The target was a universal stress protein from Micrococcales.

Target sequence: MSTATITRDTRPILVGVDGSSTSVEALRTAGRLGAALNLPIRAVTTWVVDPGFGGYVPIDVTGPQEVAQEILDRALAVAFDGEPPVDLEAALVYGPAAPTLIEQSETASMMIVGSRGLGGFRGMLLGSVSVACVHHAHCPVLVIRPEERTADSA

Starting binder: SKEEAAKEFFKEINKNFGPFLINTALRRGLSEEQGKELIKDTYKKMVAELDEEEIASYYGQEWFLEEFVKRLQAAQ

In silico complex, binder last:
């Protein structure tokens, strides 16, 4: 039974990172769970070129990739105060967020995503990535709700 | 009702995380039955401590996973 061999499954906790406060909290939760469960963390930011003008992909992809790298680096620095877990692997992956994370979930023990992201496409991405992952991921998905500790909580 | 929310939660957490949680217990040297008992004990504590809205939200799943891990560590 393949289930018995899964008992030694040390595949990483996959975290979808888009730079939102909920994705930062997802990283923090992954840090706590990864340490407690002895699982490594794979933090993934996806990137695409915007196909807005008739669906054509622009030739210059350097800008979007650099933005994604900055988002990932900043989220890690904020989530862990500059000291990420030693077994955290950060990666940029080309592709739309939901399909890409779903594909990445094939090699994960679990996935953590925020309930809301910044959104690659305005409006339709309010919660859409997390919904798609919950329904289609190949591993269990934990959805992190927004933190209430925003600047105006007084 | 809280009873309905708790029943739906237990169904969903077992479907979504059951194998993962059992896997985790086995990796730490517990039996499958001990893992199932930890899941049940975590569920009982959740029902005792969280209200209906908390149980029905994604907070409930995050709480459950962290409480399960806490209990797993205490069983060592």
């Amino acid at each position: 039974m393949s289930t018995a061999t899964i008992t030694r499954d040390t595949r990483p906790i996959l975290v979808g990172v888009d730079g939102s406060s909920t994705s930062v909290e997802a990283l923090r939760t992954a840090g706590r769970l990864g340490a407690a469960l002895n699982l490594p963390i794979r933090a993934v930011t996806t990137w695409v070129v915007d196909p807005g003008f008739g669906g054509y992909v622009p030739i210059d992809v350097t800008g979007p990739q650099e933005v994604a790298q900055e988002i990932l680096d900043r989220a890690l620095a904020v989530a862990f105060d500059g000291e990420p877990p030693v077994d955290l692997e950060a990666a940029l992956v080309y592709g739309p967020a939901a399909p890409t994370l779903i594909e990445q979930s094939e090699t994960a023990s679990m996935m953590i995503v925020g309930s809301r992201g910044l959104g690659g496409f305005r409006g339709m991405l309010l919660g859409s990535v997390s919904v798609a992952c919950v329904h289609h991921a190949h591993c269990p998905v934990l959805v992190i709700r927004p933190e209430e500790r925003t600047a105006d909580s007084a | 009702s809280k009873e309905e929310a708790a029943k739906e939660f237990f169904k969903e957490i077992n479907k979504n995380f059951g194998p993962f949680l059992i896997n985790t217990a086995l990796r730490r040297g517990l039996s499958e039955e001990q893992g199932k008992e930890l899941i049940k004990d975590t569920y009982k504590k959740m029902v005792a401590e969280l209200d209906e809205e908390e149980i029905a939200s994604y907070y409930g799943q995050e709480w459950f996973l962290e409480e399960f891990v806490k209990r797993l560590q205490a069983a060592q």

All structures were predicted, and effects on binding were computed from them rather than measured.

## Round 1

The binder received p.Arg28Lys, p.Tyr58Trp, p.Leu65Tyr and p.Val69Met, and predicted affinity fell sharply. Leu65 had rested against target Leu142, and Val69 against target Ala36 and Leu37. Larger side chains may have crowded this nonpolar patch, although the variant could not be placed reliably. The starting design remained the running best.

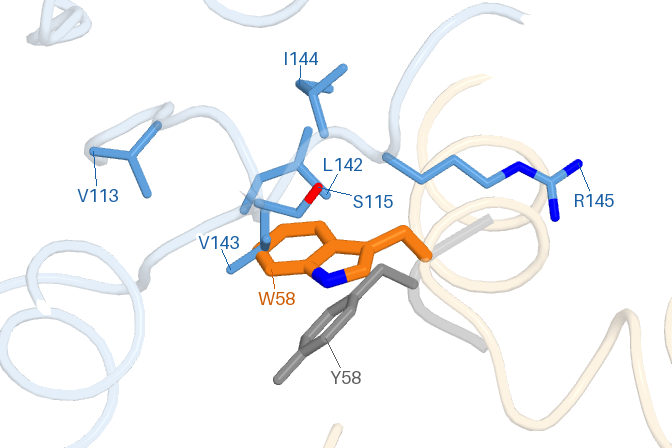
p.Tyr58Trp overlaid on the earlier pose near target Val143, with the old side chain gray, the new one orange and target residues blue. In every panel, a dashed line is a polar contact in that particular model; the text goes by what most predictions agree on, which may be fewer bonds.

## Round 2

Together, p.Asn16Leu, p.Phe17His, p.Tyr58Ile and p.Gln73Lys were predicted to impair binding severely. Asn16 had hydrogen-bonded to the backbone of target Val141, while Phe17 covered target Met110, Pro140, Val141 and Leu142. Leucine's side chain cannot hydrogen-bond and histidine is more polar than phenylalanine, which may explain why no convincing complex emerged.

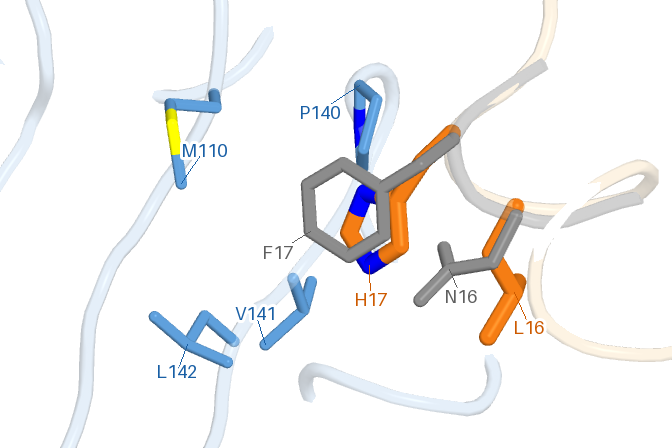
p.Phe17His and p.Asn16Leu overlaid near target Met110 and Val141.

## Round 3

With p.Thr24Val, p.Arg27Gln, p.Glu66Asp and p.Gln73Trp, predicted affinity fell steeply. Val24 packed against target Leu37, Asp66 kept the salt bridge to target Arg32, and Trp73 hydrogen-bonded to the backbone of target Ala36. However, positions 27 and 28 lost their hydrogen bonds to the target backbone, and the new contacts apparently did not compensate.

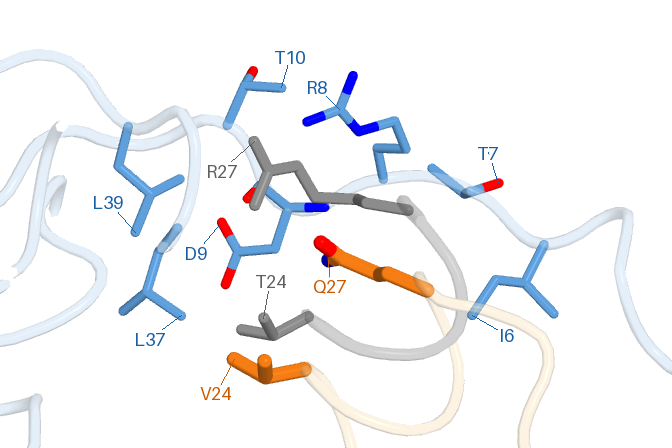
p.Arg27Gln and p.Thr24Val with target Ile6, Arg8 and Leu37.

## Round 4

A large fall in predicted affinity followed p.Phe17Tyr, p.Asn23Gln, p.Leu26His and p.Gln73Met. The binder's placement became uncertain. Asn23 and Leu26 had made little or no contact, whereas Phe17 sat among nonpolar target side chains, where burying tyrosine's hydroxyl could be costly.

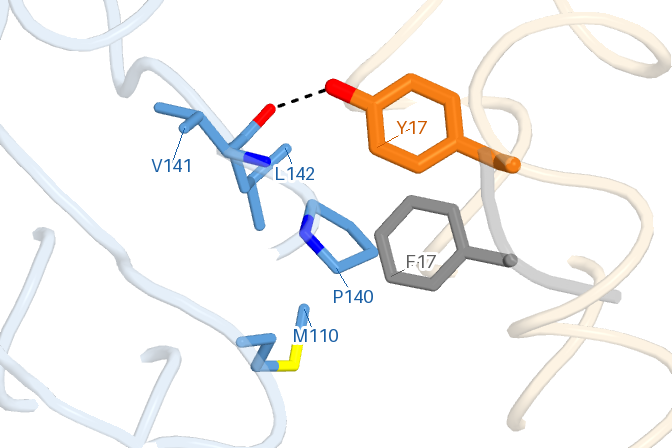
p.Phe17Tyr beside target Met110, Pro140 and Leu142.

## Round 5

The changes p.Asn23Met, p.Arg27Leu, p.Leu65Arg and p.Glu66Trp were predicted to impair binding greatly. No dependable pose resulted. Arginine put a charge where Leu65 had met target Leu142, and tryptophan removed the acidic partner of target Arg32, so either could have contributed.

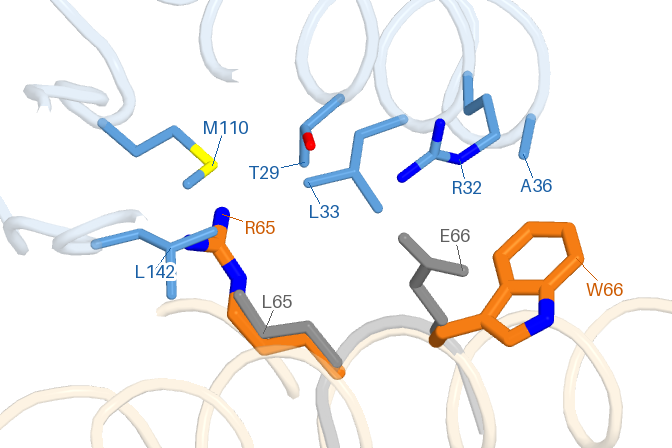
p.Glu66Trp and p.Leu65Arg overlaid near target Arg32 and Leu142.

## Round 6

After p.Asn23Tyr, p.Thr24Phe and p.Arg28Leu, predicted affinity fell far below the running best. Tyr23 lay against target Arg8 and Asp9, and Phe24 against target Leu37 and Leu39, while Leu28 made no lasting contact. Elsewhere, binder Asn16 lost its hydrogen bond and Glu62 its salt bridge. The added bulk on helix 1 may have gained local packing at the expense of the wider fit.

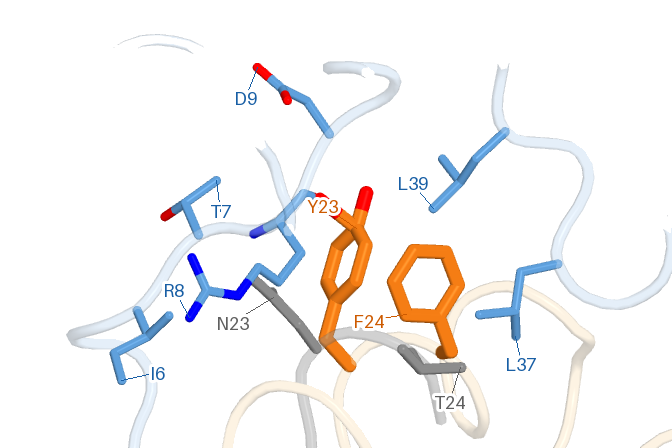
p.Asn23Tyr and p.Thr24Phe with target Arg8, Asp9, Leu37 and Leu39.

## Round 7

Combining p.Phe20Glu, p.Leu26Arg, p.Arg27Met and p.Tyr59Gly was predicted to impair binding severely. Phe20 had nestled among target Leu37, Leu39, Ser109 and Met110. A carboxylate is costly to strip of water and probably suited that mostly oily site poorly, though the model was too uncertain to show new contacts.

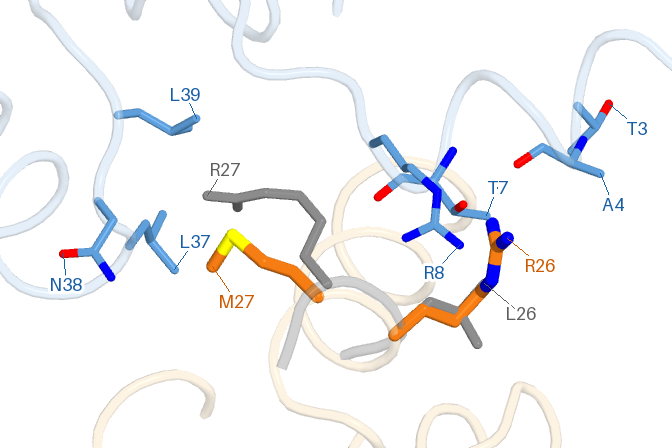
p.Arg27Met and p.Leu26Arg overlaid near target Thr7, Arg8 and Leu37.

## Round 8

Predicted affinity fell sharply with p.Asn16Leu, p.Leu26Thr, p.Glu62Leu and p.Gln73Trp. Glu62 had hydrogen-bonded to target Thr29 and paired with target Arg32. Leucines at 16 and 62 removed polar links from both contacting helices, perhaps with nothing gained in return, and the binder found no clear position.

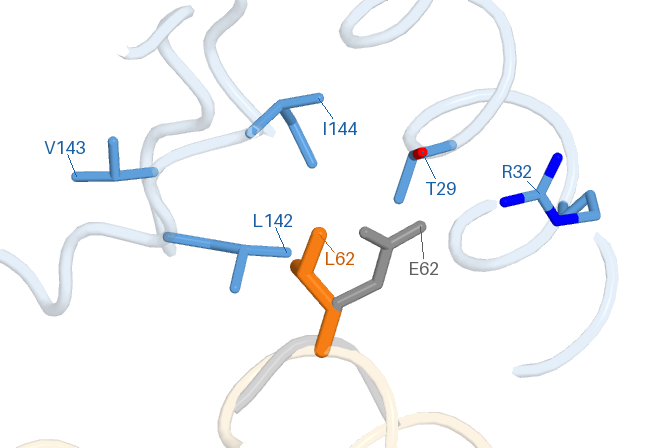
p.Glu62Leu overlaid near target Thr29 and Arg32.

## Round 9

The set p.Phe17Val, p.Asn23Val and p.Gln61Val was predicted to impair binding heavily. Asn23 and Gln61 had only grazed the target, making position 17 the likelier cause. Valine probably could not span the patch that the ring had covered, but there was no trustworthy pose to check.

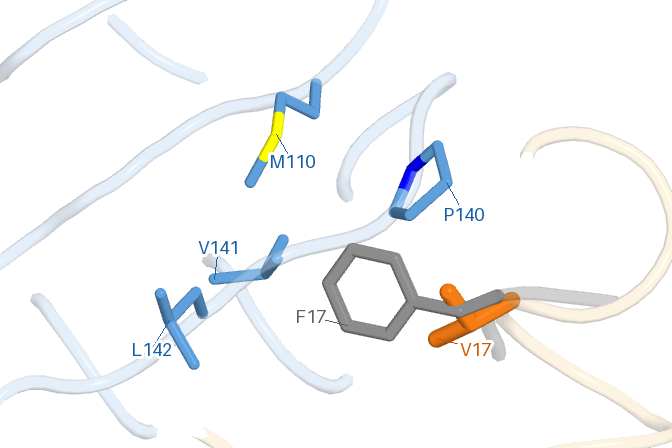
p.Phe17Val overlaid near target Met110 and Pro140.

## Round 10

With p.Ser57His, p.Tyr59Gln and p.Leu65Trp, predicted affinity fell a long way. Tyr59 had leaned on target Arg145, and Leu65 on target Leu142. The complex was poorly defined, but tryptophan, like tyrosine earlier, may have been too bulky at 65.

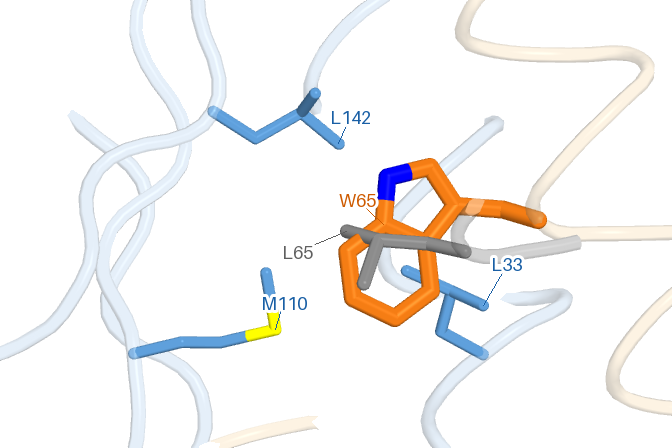
p.Leu65Trp beside target Leu33, Met110 and Leu142.

## Round 11

Next, p.Arg27Gln, p.Ser57Lys, p.Gln61Asn and p.Glu66Gln were predicted to impair binding, though less drastically. Gln27 hydrogen-bonded to the target backbone at Thr7 instead of Leu37. Neutral Gln66 only brushed target Arg32, and binder Glu62 also let go of target Thr29 and Arg32. Losing both salt bridges to that arginine plausibly contributed.

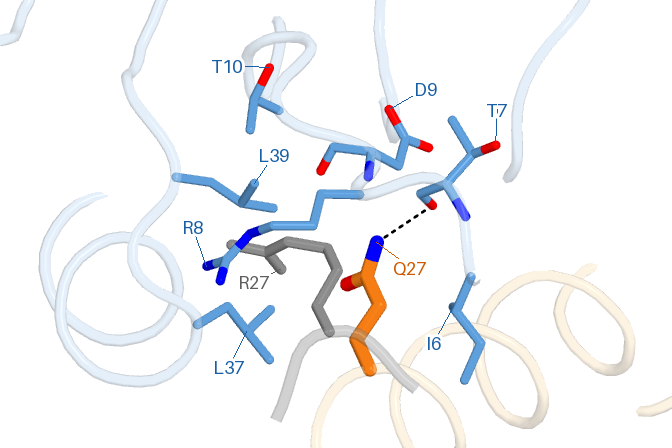
p.Arg27Gln with target Thr7, Arg8 and Leu37.

## Round 12

The changes p.Thr24Trp, p.Tyr58Met and p.Glu62Ser left predicted affinity about level. The binder shifted, with Trp24 lying on target Leu37, Met110 and Pro140 and hydrogen-bonding to target Ser109. Met58 reached target Leu126, Ser130 and Val134, and Ser62 bonded to the backbone of target Val143. These gains seemingly balanced the loss of Asn16's hydrogen bond, Glu62's salt bridge and some of Phe17's original packing. The changes were not kept.

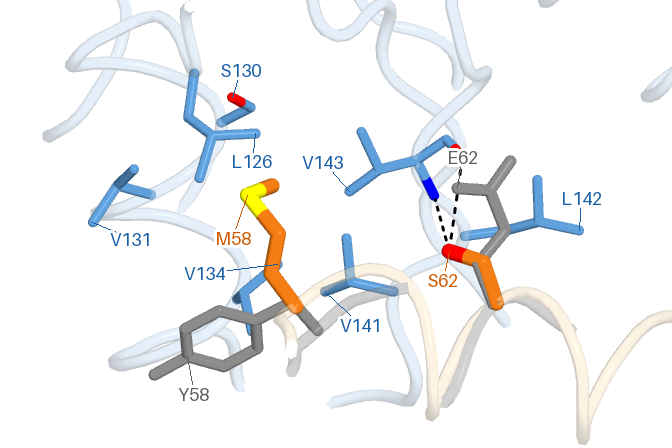
p.Glu62Ser and p.Tyr58Met near target Leu126 and Val143, with the old binder laid onto the new pose.

## Round 13

Introducing p.Phe17Pro, p.Leu65Phe and p.Glu66Leu was predicted to impair binding severely, and no credible pose remained. Proline removed the ring at 17 and, lacking a backbone amide hydrogen, may have distorted helix 1. Leu66 also could not pair with target Arg32.

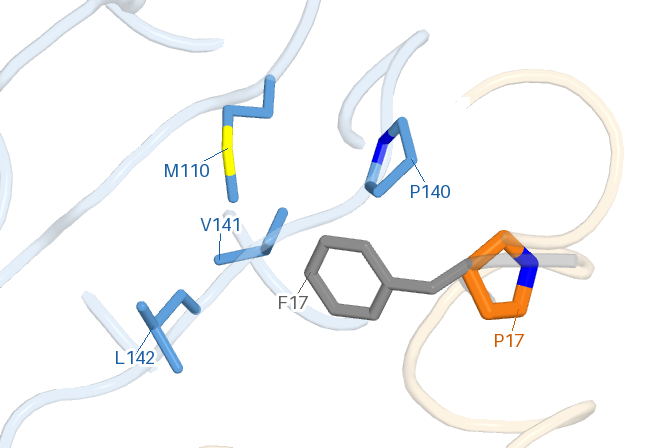
p.Phe17Pro beside target Met110 and Val141.

## Round 14

Under p.Asn16Val, p.Arg27His, p.Glu62Gly and p.Val69Met, predicted affinity fell steeply. The residues at 16, 27 and 62 had all hydrogen-bonded to the target. The new contacts were unresolved, but valine and glycine offer no side-chain hydrogen bonds, and histidine probably lacked arginine's reach.

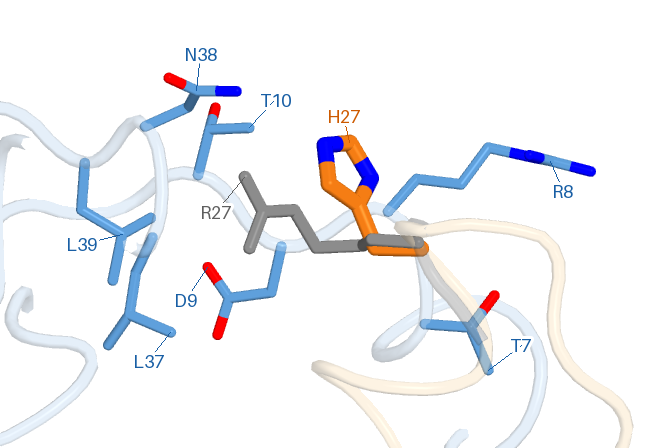
p.Arg27His overlaid near target Thr7 and Leu37.

## Round 15

With p.Phe20Trp, p.Glu62Arg, p.Trp63Ile and p.Val69Ala, predicted affinity rose. Trp20 kept contact with target Leu37 and Met110, reached target Pro140, and hydrogen-bonded to the backbone of target Ser109, which phenylalanine's ring cannot do. Glu62 had sat near the like-charged target Glu25. Arg62 instead formed salt bridges with target Glu25 and Glu147 and lay along target Leu142 and Ile144, although target Arg32 was now a like-charged neighbor.

Ala69 still touched target Leu37, and Ile63, like Trp63, made no steady contact. Positions 20 and 62 offered plausible explanations, but neither was tested alone. All four changes entered the running best.

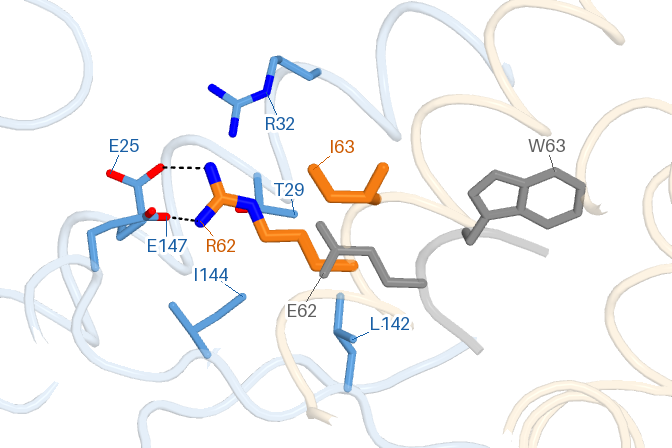
p.Glu62Arg and p.Trp63Ile with target Glu25, Arg32 and Glu147.

## Round 16

On that background, p.Asn16Tyr, p.Arg62Asn, p.Leu65Phe and p.Glu66Tyr were predicted to impair binding greatly. They removed the salt-bridging charges at 62 and 66, enlarged the residue facing target Leu142, and replaced the amide bonded to target Val141. Any of these might explain why the binder could not be placed with confidence.

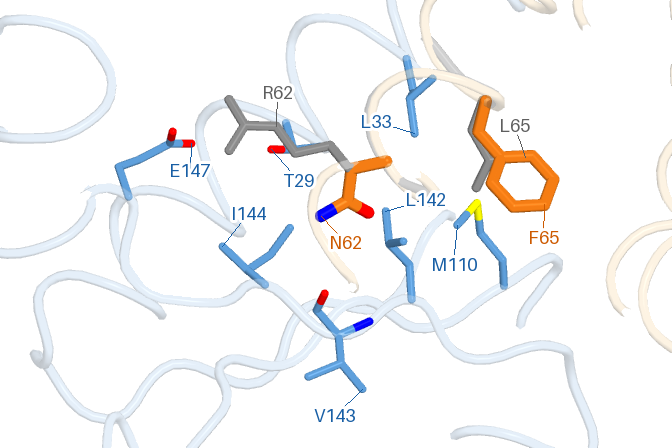
p.Arg62Asn and p.Leu65Phe overlaid near target Leu142 and Glu147.

## Round 17

After p.Ala69Gly, p.Leu72Arg and p.Gln73Arg, predicted affinity fell sharply, and the pose was unreliable. This end of helix 4 had faced target Ala36 and Leu37. Glycine may have loosened the helix, while the arginines brought charge toward a nonpolar surface.

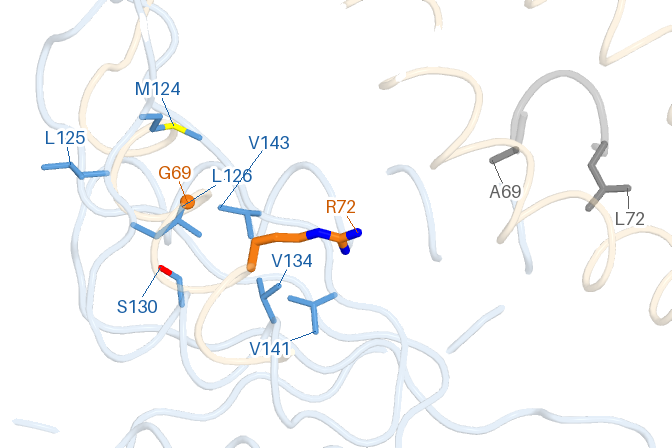
p.Leu72Arg and p.Ala69Gly overlaid on the earlier pose, with target Met124, Leu126 and Val134.

## Round 18

The changes p.Arg28Phe, p.Tyr59Asp and p.Lys70Leu were predicted to improve binding, and all joined the running best. Phe28 traded a hydrogen bond to the backbone of target Ala36 for packing against target Leu37, and binder Glu66 gained packing with target Arg32 and Leu33.

There were apparent costs too: Asp59 gave up target Arg145 and sat near the like-charged target Glu147, and binder Arg62 lost its bridge to target Glu25. Leu70 stayed off the interface. Added packing may have outweighed the losses, but the contacts did not fully explain the result.

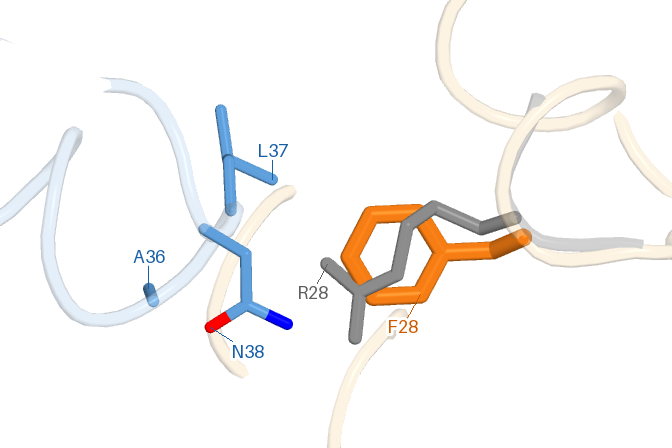
p.Arg28Phe with target Ala36, Leu37 and Asn38.

## The resulting design

The overall best combined the changes from rounds 15 and 18, and its predicted affinity was far above the start's.

Final binder: SKEEAAKEFFKEINKNFGPWLINTALRFGLSEEQGKELIKDTYKKMVAELDEEEIASYDGQRIFLEEFALRLQAAQ

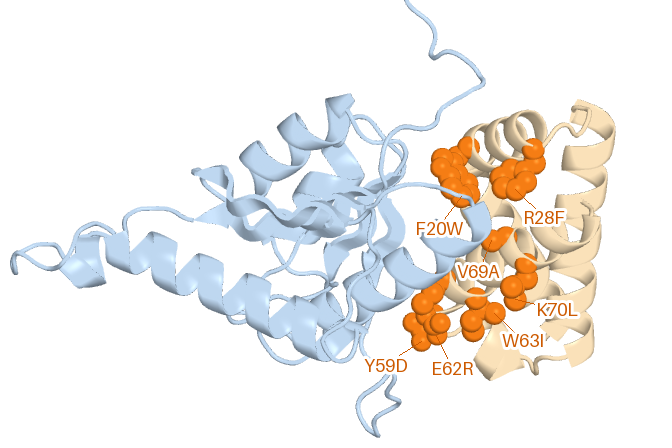
The final complex, with the target pale blue, the binder pale orange and side chains that differ from the start as orange spheres.

On binder helix 1, the predictions favored aromatic rings over the target's nonpolar surface at Leu37, Met110, Pro140 and Leu142: phenylalanine at 17, tryptophan at 20 and phenylalanine at 28. Alongside them, binder Asn16 and Arg27 supplied polar groups that hydrogen-bonded to the target backbone.

On helix 4, they favored leucine at 65 against target Leu142, a small nonpolar residue at 69 against target Leu37, and glutamate at 66 opposite target Arg32. Position 62 accepted a long arginine lying along target Leu142 and Ile144, and Gln73 stayed against target Ala36.

The predictions disfavored every variant that replaced Asn16, Phe17, Arg27, Glu66 or Gln73, put an aromatic or charged residue at 65, or put an acid at 20. Because changes always came in groups, these patterns were guides to what to avoid rather than isolated effects.